Designing a minibinder against TsaE

The target is the tRNA threonylcarbamoyladenosine biosynthesis protein TsaE from Alphaproteobacteria.

Target sequence: MVFLPDDAATAQLGAALAALLRRGDLVVLEGDLGAGKTALARAIIRTLMGDPRMDVPSPSFALVQPYEGKGLSVIHADLYRLAAAGDVSELGLLDDPDAIVIVEWAERSPEIEAEASVRVELSVPHSGEGREASVTFGDERSLEKPNG

Starting binder sequence: QNEPVDTQGKHEIGIKNGKMTSRMRLTNGKTKTLAVPISDLLALVKAEDGEDAEDISDVRLFLRLFRQFMKAFRAFRKALRAGLISAADDDDNQ

Predicted starting complex, target first:
């Protein structure tokens, strides 16, 4: 569990996650509307692409937003509207085994959620201040290093 | 054999003149457009998902067309990286 007091902390978490991601990772970002999922996805993508100014809009308008850079392929998707509108499997989000796929609202697709290699749960604390993040890897990766 | 290049940055995906398009920046600083006729994407959907594949909702059909477009994009990108497509030929697709 990580407390994120402000947007800068979210950006730092995104950079730390990006440093641990590998080709083929499926990153699921979960939490209520306004919990900071898009801000975290933006930080991850900017770090992976090496471009801190890159425009990373919410993909709910564009449905699915692909990115390329630094020898990586990244797919950013938001299942909120897509799951309501159709079968998410029809998109083929996992068709490219080398792509890093970042999915917001993944809990709307049991198939996507079951395939996650990285899960981030974002919430607003009871106090209403900041955000909390819980990060789970499907393997031995960890954000915490004893002697950093 | 052409200069090997790759795509970079955010894709600008759209529909224009009956084609699904992606305008891309390349690693050599130039811009290239992949354009695939919707009719070709639909034929691929039917071949993969059956003859009645287009009889679904408009949104679900769009998702299937988009999936076929992304497959075409990955093939296009592979060809760029292998030097099989000219990165300097930008007068047709700006």

All structures and outcomes described here are computed predictions, and none comes from an experiment.

Design 1. Binder R64, in the third helix, lies against target E90 and forms a salt bridge with it. What does R64K do to the starting design?

Prediction: The mutation is expected to make little difference. Lysine keeps both the contact and the salt bridge, although binder R60 loses touch with target G86. Either positive side chain seems able to serve this glutamate. The starting sequence remains the best design so far.

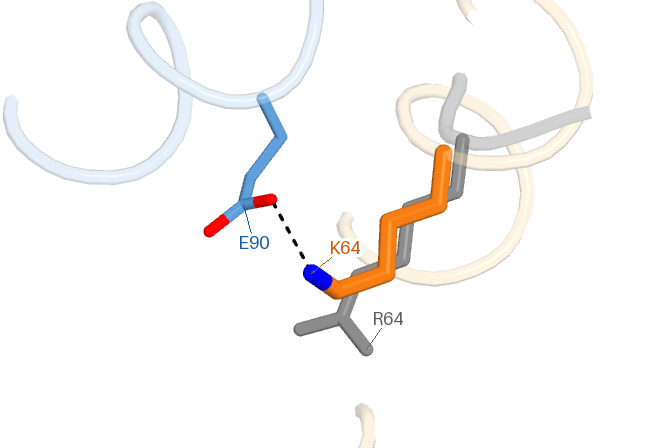
Binder mutation R64K beside target E90, with the old side chain in gray, the new one in orange and the target residue in blue. These views use one predicted model apiece and draw its polar contacts as dashes; the text counts only contacts that most of the models share.

Design 2. Farther along the same helix, binder F73 rests against target E68. How does F73Y fare?

Prediction: It is expected to help. Tyrosine makes a hydrogen bond to target E68, while binder R60 gains a salt bridge to target D87 and loses its contact with target G86. The likely benefit is the added hydroxyl, which gives the carboxylate a polar partner while preserving the aromatic ring. F73Y is carried forward.

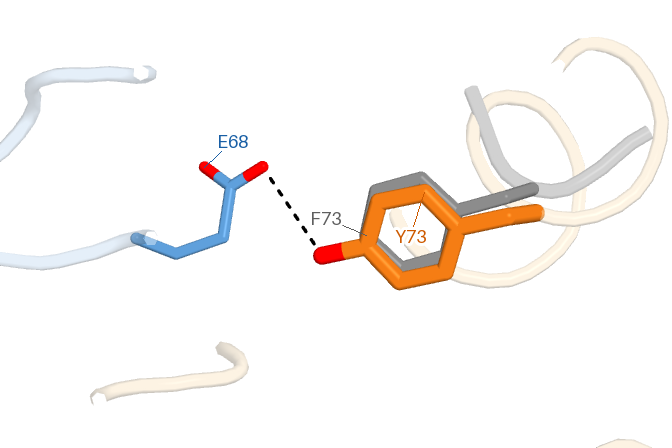
Binder mutation F73Y beside target E68.

Design 3. Binder K10, in the loop before the first strand, forms a salt bridge with target D55 and touches target Q65 and Y67. Binder R74, in the third helix, contacts target D96. What happens with K10L and R74L together?

Prediction: The pair is expected to hurt badly, and the binder can no longer be placed reliably on the target. Both mutations remove a positive charge beside an aspartate, which leucine probably suits poorly. Their separate effects are unknown, and neither is kept.

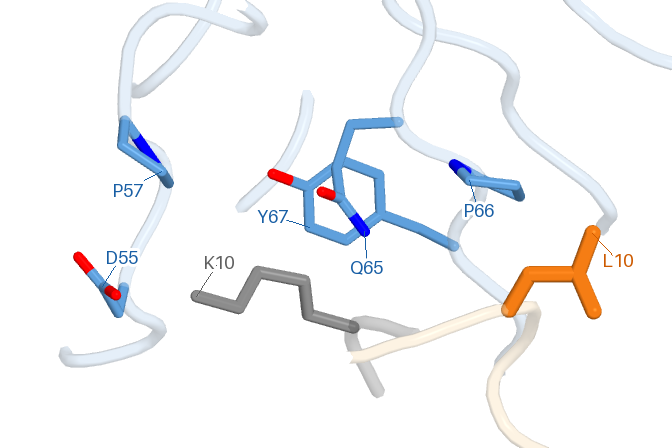
Binder mutation K10L, laid onto the earlier design's pose, with target D55, Q65 and Y67.

Design 4. Binder M70, in the middle of the third helix, sits against target P66. What is the effect of M70I?

Prediction: This mutation is expected to hurt, and the modelled complex is too uncertain to show new contacts. Both residues are hydrophobic, so shape may be the issue. Methionine is long and flexible, whereas isoleucine branches next to the backbone and may not reach the proline in the same way. M70 stays.

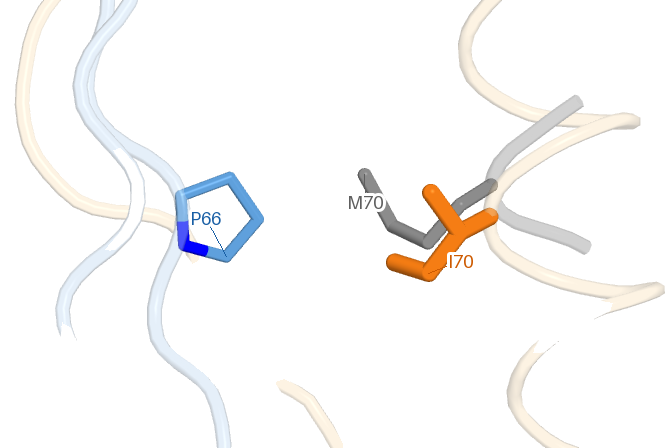
Binder mutation M70I beside target P66.

Design 5. Binder V59, early in the third helix, has no consistent target contact in the best design so far. How does V59E compare?

Prediction: Essentially no change is expected. The glutamate lands near target D87, which is also negative, but any repulsion appears minor, perhaps because a side chain at the rim can turn toward water. V59 is retained.

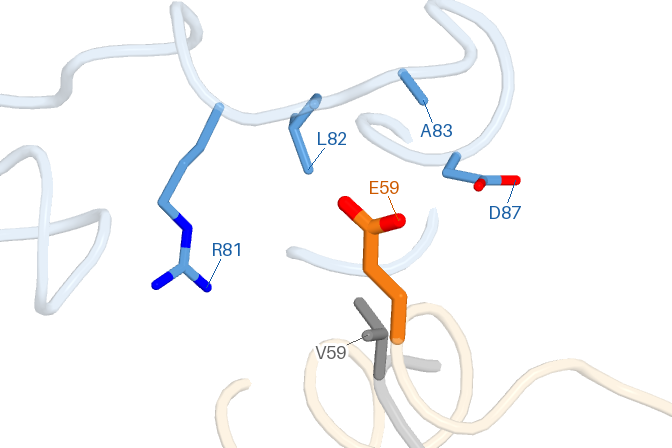
Binder mutation V59E near target R81, L82, A83 and D87.

Design 6. In the binder's loop, T7 touches target E68, while K10 pairs with target D55 and lies against target Q65 and Y67. What follows from combining T7I and K10R?

Prediction: Together they are expected to help. Binder I7 still touches target E68. Binder R10 keeps the salt bridge to target D55, hydrogen bonds to that residue's backbone and to target Q65, and lies along target P57 and Y67. In the helix, binder R77 and R81 gain salt bridges to target D96 and E68, respectively. Binder H11 loses a backbone hydrogen bond to target Q65, and binder R77 sits less snugly against target E68.

Arginine's broad guanidinium group can engage several partners at once, which plausibly explains the gain, though this design does not separate the two mutations. Both are carried forward.

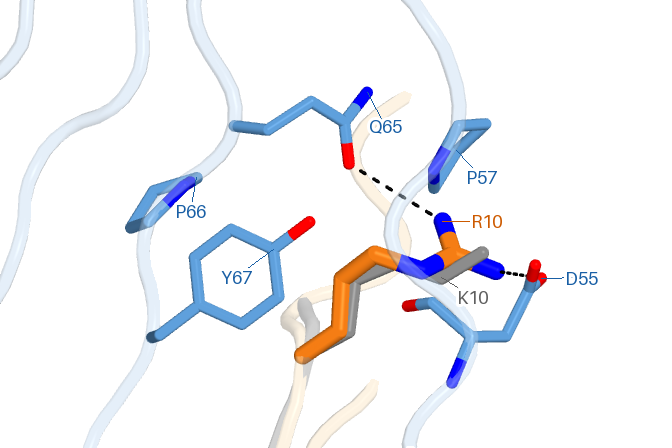
Binder mutation K10R with target D55, P57, Q65 and Y67.

Design 7. The binder's new loop residue, I7, leans on target E68. What does I7A do?

Prediction: The mutation is expected to be roughly neutral. Alanine still touches target E68. Binder Y73 and R77 settle against target P66 and E68, respectively, while binder H11 loses its close fit against that proline. A large side chain seems unnecessary at position 7, which suggests that K10R supplies much of the preceding gain. The best design so far keeps I7.

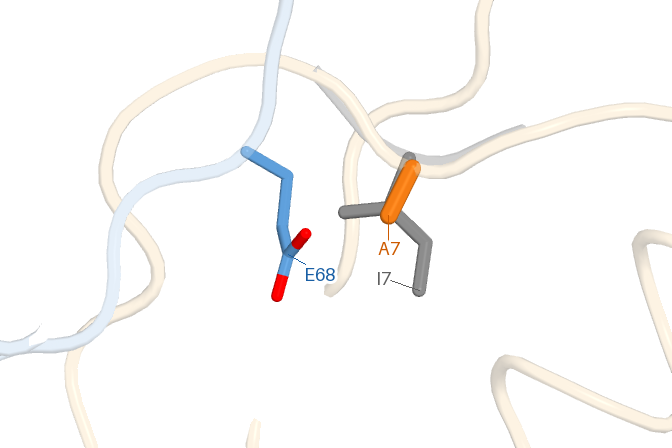
Binder mutation I7A beside target E68.

Design 8. In the third helix, binder L63 nestles among target L82, D87, E90 and L91. Binder R77 forms salt bridges with target E68 and D96 and a hydrogen bond with target S73. How does a design with L63Q and R77E fare?

Prediction: These mutations are expected to hurt greatly, leaving no dependable model of the complex. Glutamine brings a polar group to a partly hydrophobic patch, and glutamate puts a negative charge beside acidic residues. Either could be responsible, and both are discarded.

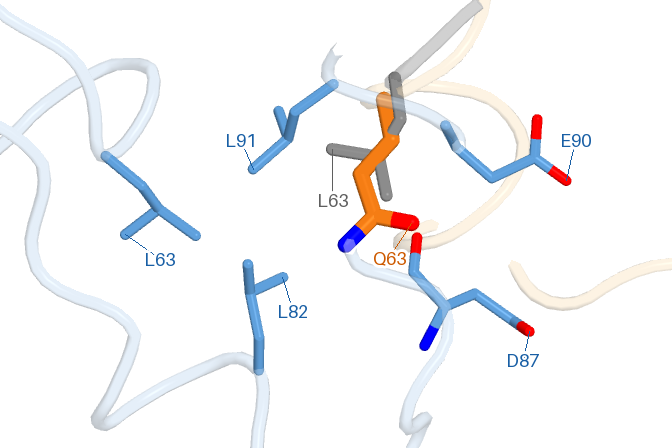
Binder mutation L63Q among target L82, D87, E90 and L91.

Design 9. Binder G9, in the loop, makes a hydrogen bond from its own backbone to that of target E68. What is the outcome of G9S?

Prediction: Serine here is expected to hurt. The backbone hydrogen bond survives, binder H11 gains a contact with target Y67, and binder F62 loses one with target L63. These shifts do not clearly explain the result. The loop may prefer a conformation that glycine adopts more easily, and G9 stays.

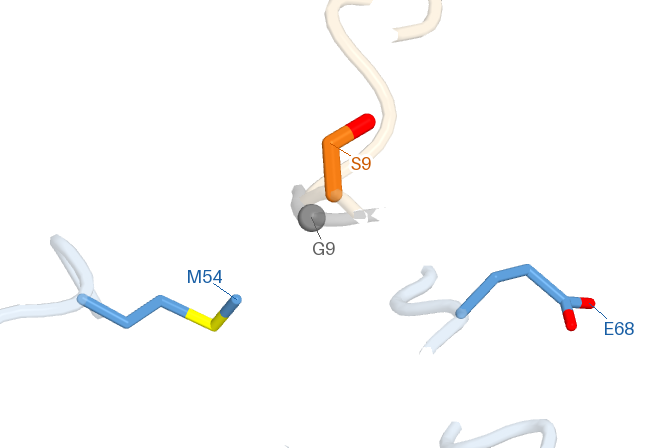
Binder mutation G9S near target M54 and E68.

Design 10. Binder L63 reaches from the third helix to target L82, D87, E90 and L91. What happens with L63V alone?

Prediction: The swap is expected to hurt. Valine still meets target E90 and L91 but no longer reaches target L82 or D87. Hydrophobic character alone appears insufficient, since leucine's extra length spans more of the patch. Valine is also generally less suited to helices. The binder keeps L63.

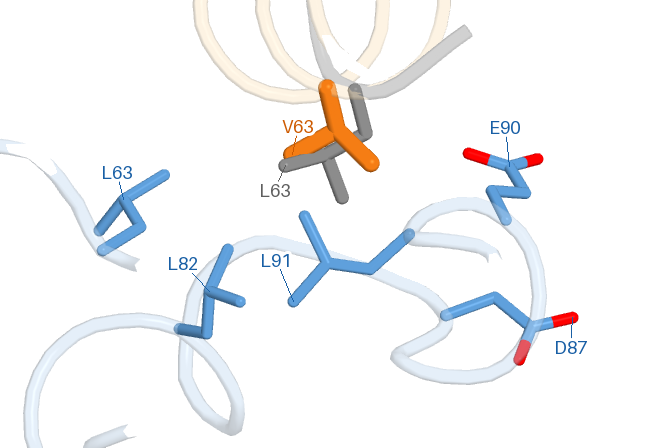
Binder mutation L63V among target L82, D87, E90 and L91.

Design 11. Binder F66, in the third helix, contacts target V64, and binder R77 engages target E68, S73 and D96. What do F66D and R77E do together?

Prediction: They are expected to hurt severely, and the binder's position becomes uncertain. Aspartate replaces an aromatic ring at a hydrophobic contact, while the charge reversal at position 77 probably turns attraction into repulsion. Both designs containing R77E fare very poorly, but each has another mutation, so its own cost is unresolved. Neither change is kept.

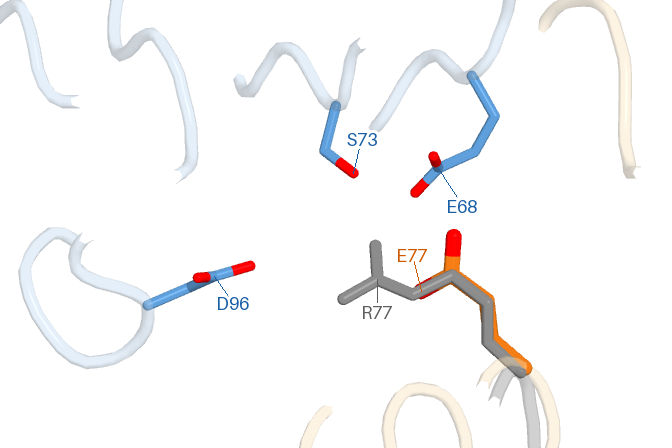
Binder mutation R77E with target E68, S73 and D96.

Design 12. Binder H11, in the loop, touches target P66, and their backbones share a hydrogen bond. How does H11S compare with the best design so far?

Prediction: H11S is expected to help. Serine preserves both interactions. Binder Y73 now rests on target P66 and binder R77 on target E68, although binder L63 loses contact with target L91. The backbone bond does not need the histidine ring, and a smaller side chain may let the helix settle nearby. That explanation is tentative, because I7A brings the same new contacts without a gain. H11S is carried forward.

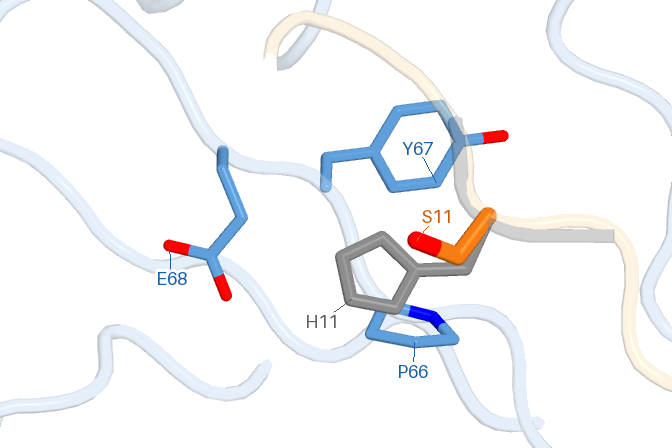
Binder mutation H11S beside target P66, Y67 and E68.

Design 13. Binder loop residues G9 and S11 hydrogen bond through their backbones to target E68 and P66, respectively, and S11 also lies against the proline. What comes of G9I with S11E?

Prediction: This combination is expected to hurt a great deal, with no trustworthy bound arrangement emerging. Isoleucine may distort the loop where even serine is unfavorable, and glutamate adds bulk and negative charge near target E68. The damage cannot be assigned to either alone. The binder retains G9 and S11.

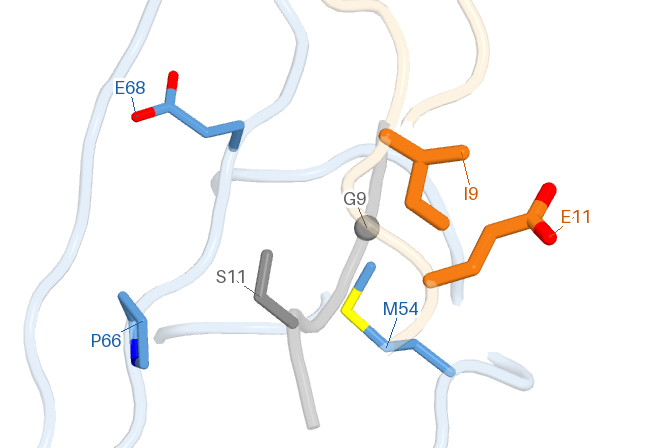
Binder mutations G9I and S11E with target M54, P66 and E68.

Design 14. Binder R81, late in the third helix, forms a salt bridge with target E68. What does R81K change?

Prediction: It is expected to leave the design about as good as before. Lysine makes no lasting contact with the target, while binder L63 regains its contact with target L91. The lost salt bridge seems dispensable, perhaps because binder Y73 and R77 already engage the same glutamate. Binder R81 stays.

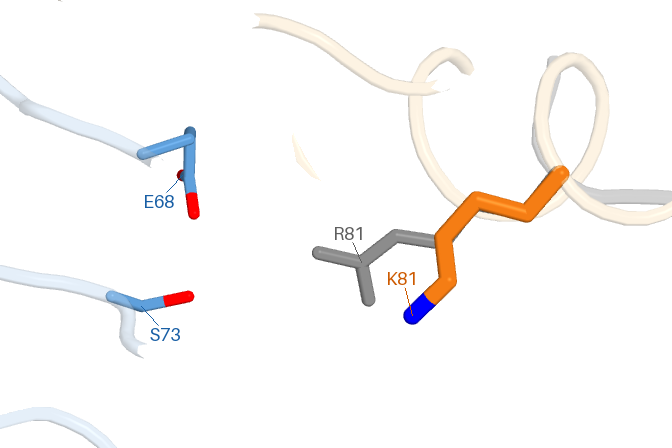
Binder mutation R81K near target E68 and S73.

Design 15. Binder R10, in the loop, forms a salt bridge with target D55, hydrogen bonds to its backbone, and lies along target P57 and Y67. What is the effect of R10Q?

Prediction: Glutamine is expected to hurt. It touches target Y67 and hydrogen bonds to target Q65, but the interactions with target D55 and P57 disappear. The shorter, neutral side chain probably lacks the reach and charge that suit this site. R10 is retained.

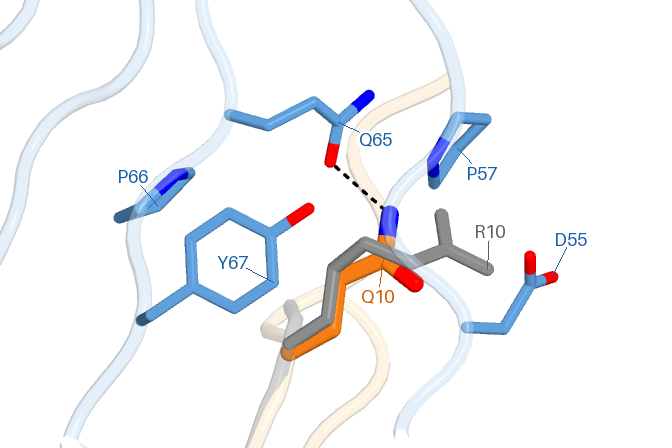
Binder mutation R10Q with target D55, P57, Q65 and Y67.

The best design overall is design 12, which carries T7I, K10R, H11S and F73Y. Together these mutations are expected to help greatly relative to the start, and the interface is modelled with confidence.

Final binder sequence: QNEPVDIQGRSEIGIKNGKMTSRMRLTNGKTKTLAVPISDLLALVKAEDGEDAEDISDVRLFLRLFRQFMKAYRAFRKALRAGLISAADDDDNQ

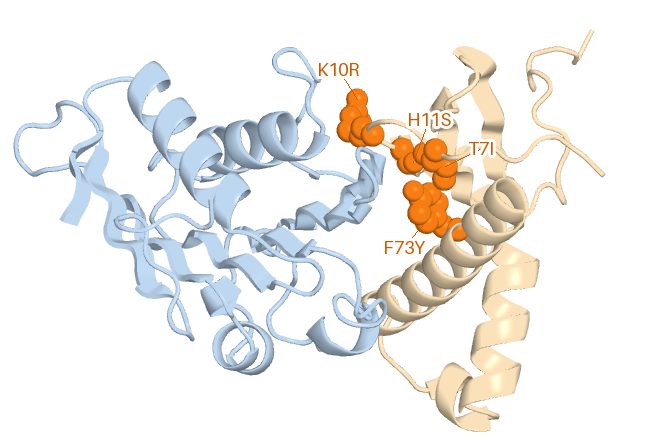
The whole final complex, with the target in pale blue, the binder in pale orange and the side chains that differ from the start as orange spheres.

Against this target, the predictions favor a binder loop whose backbone pairs with target P66 and E68. It does best with glycine at position 9, a small residue such as serine at 11, and arginine at 10 reaching toward target D55.

Along the binder's third helix, they favor leucine at 63 near target L82 and methionine at 70 against target P66, with F66 covering target V64 and L91. Tyrosine at 73 adds a hydrogen bond to target E68. Positive side chains at binder positions 60, 64, 67, 74 and 77 face the acidic target residues E90, D95, D96 and E68, although their individual contributions are not isolated. Binder positions 7, 59 and 81 tolerate the alternatives tried, and 64 accepts lysine.

The predictions disfavor adding a side chain at binder position 9, removing the charge at 10, and placing residues that branch next to the backbone at 63 or 70. Less certainly, since the evidence comes from paired mutations, they also argue against glutamine at 63, leucine at 74, and acidic residues at 11, 66 or 77.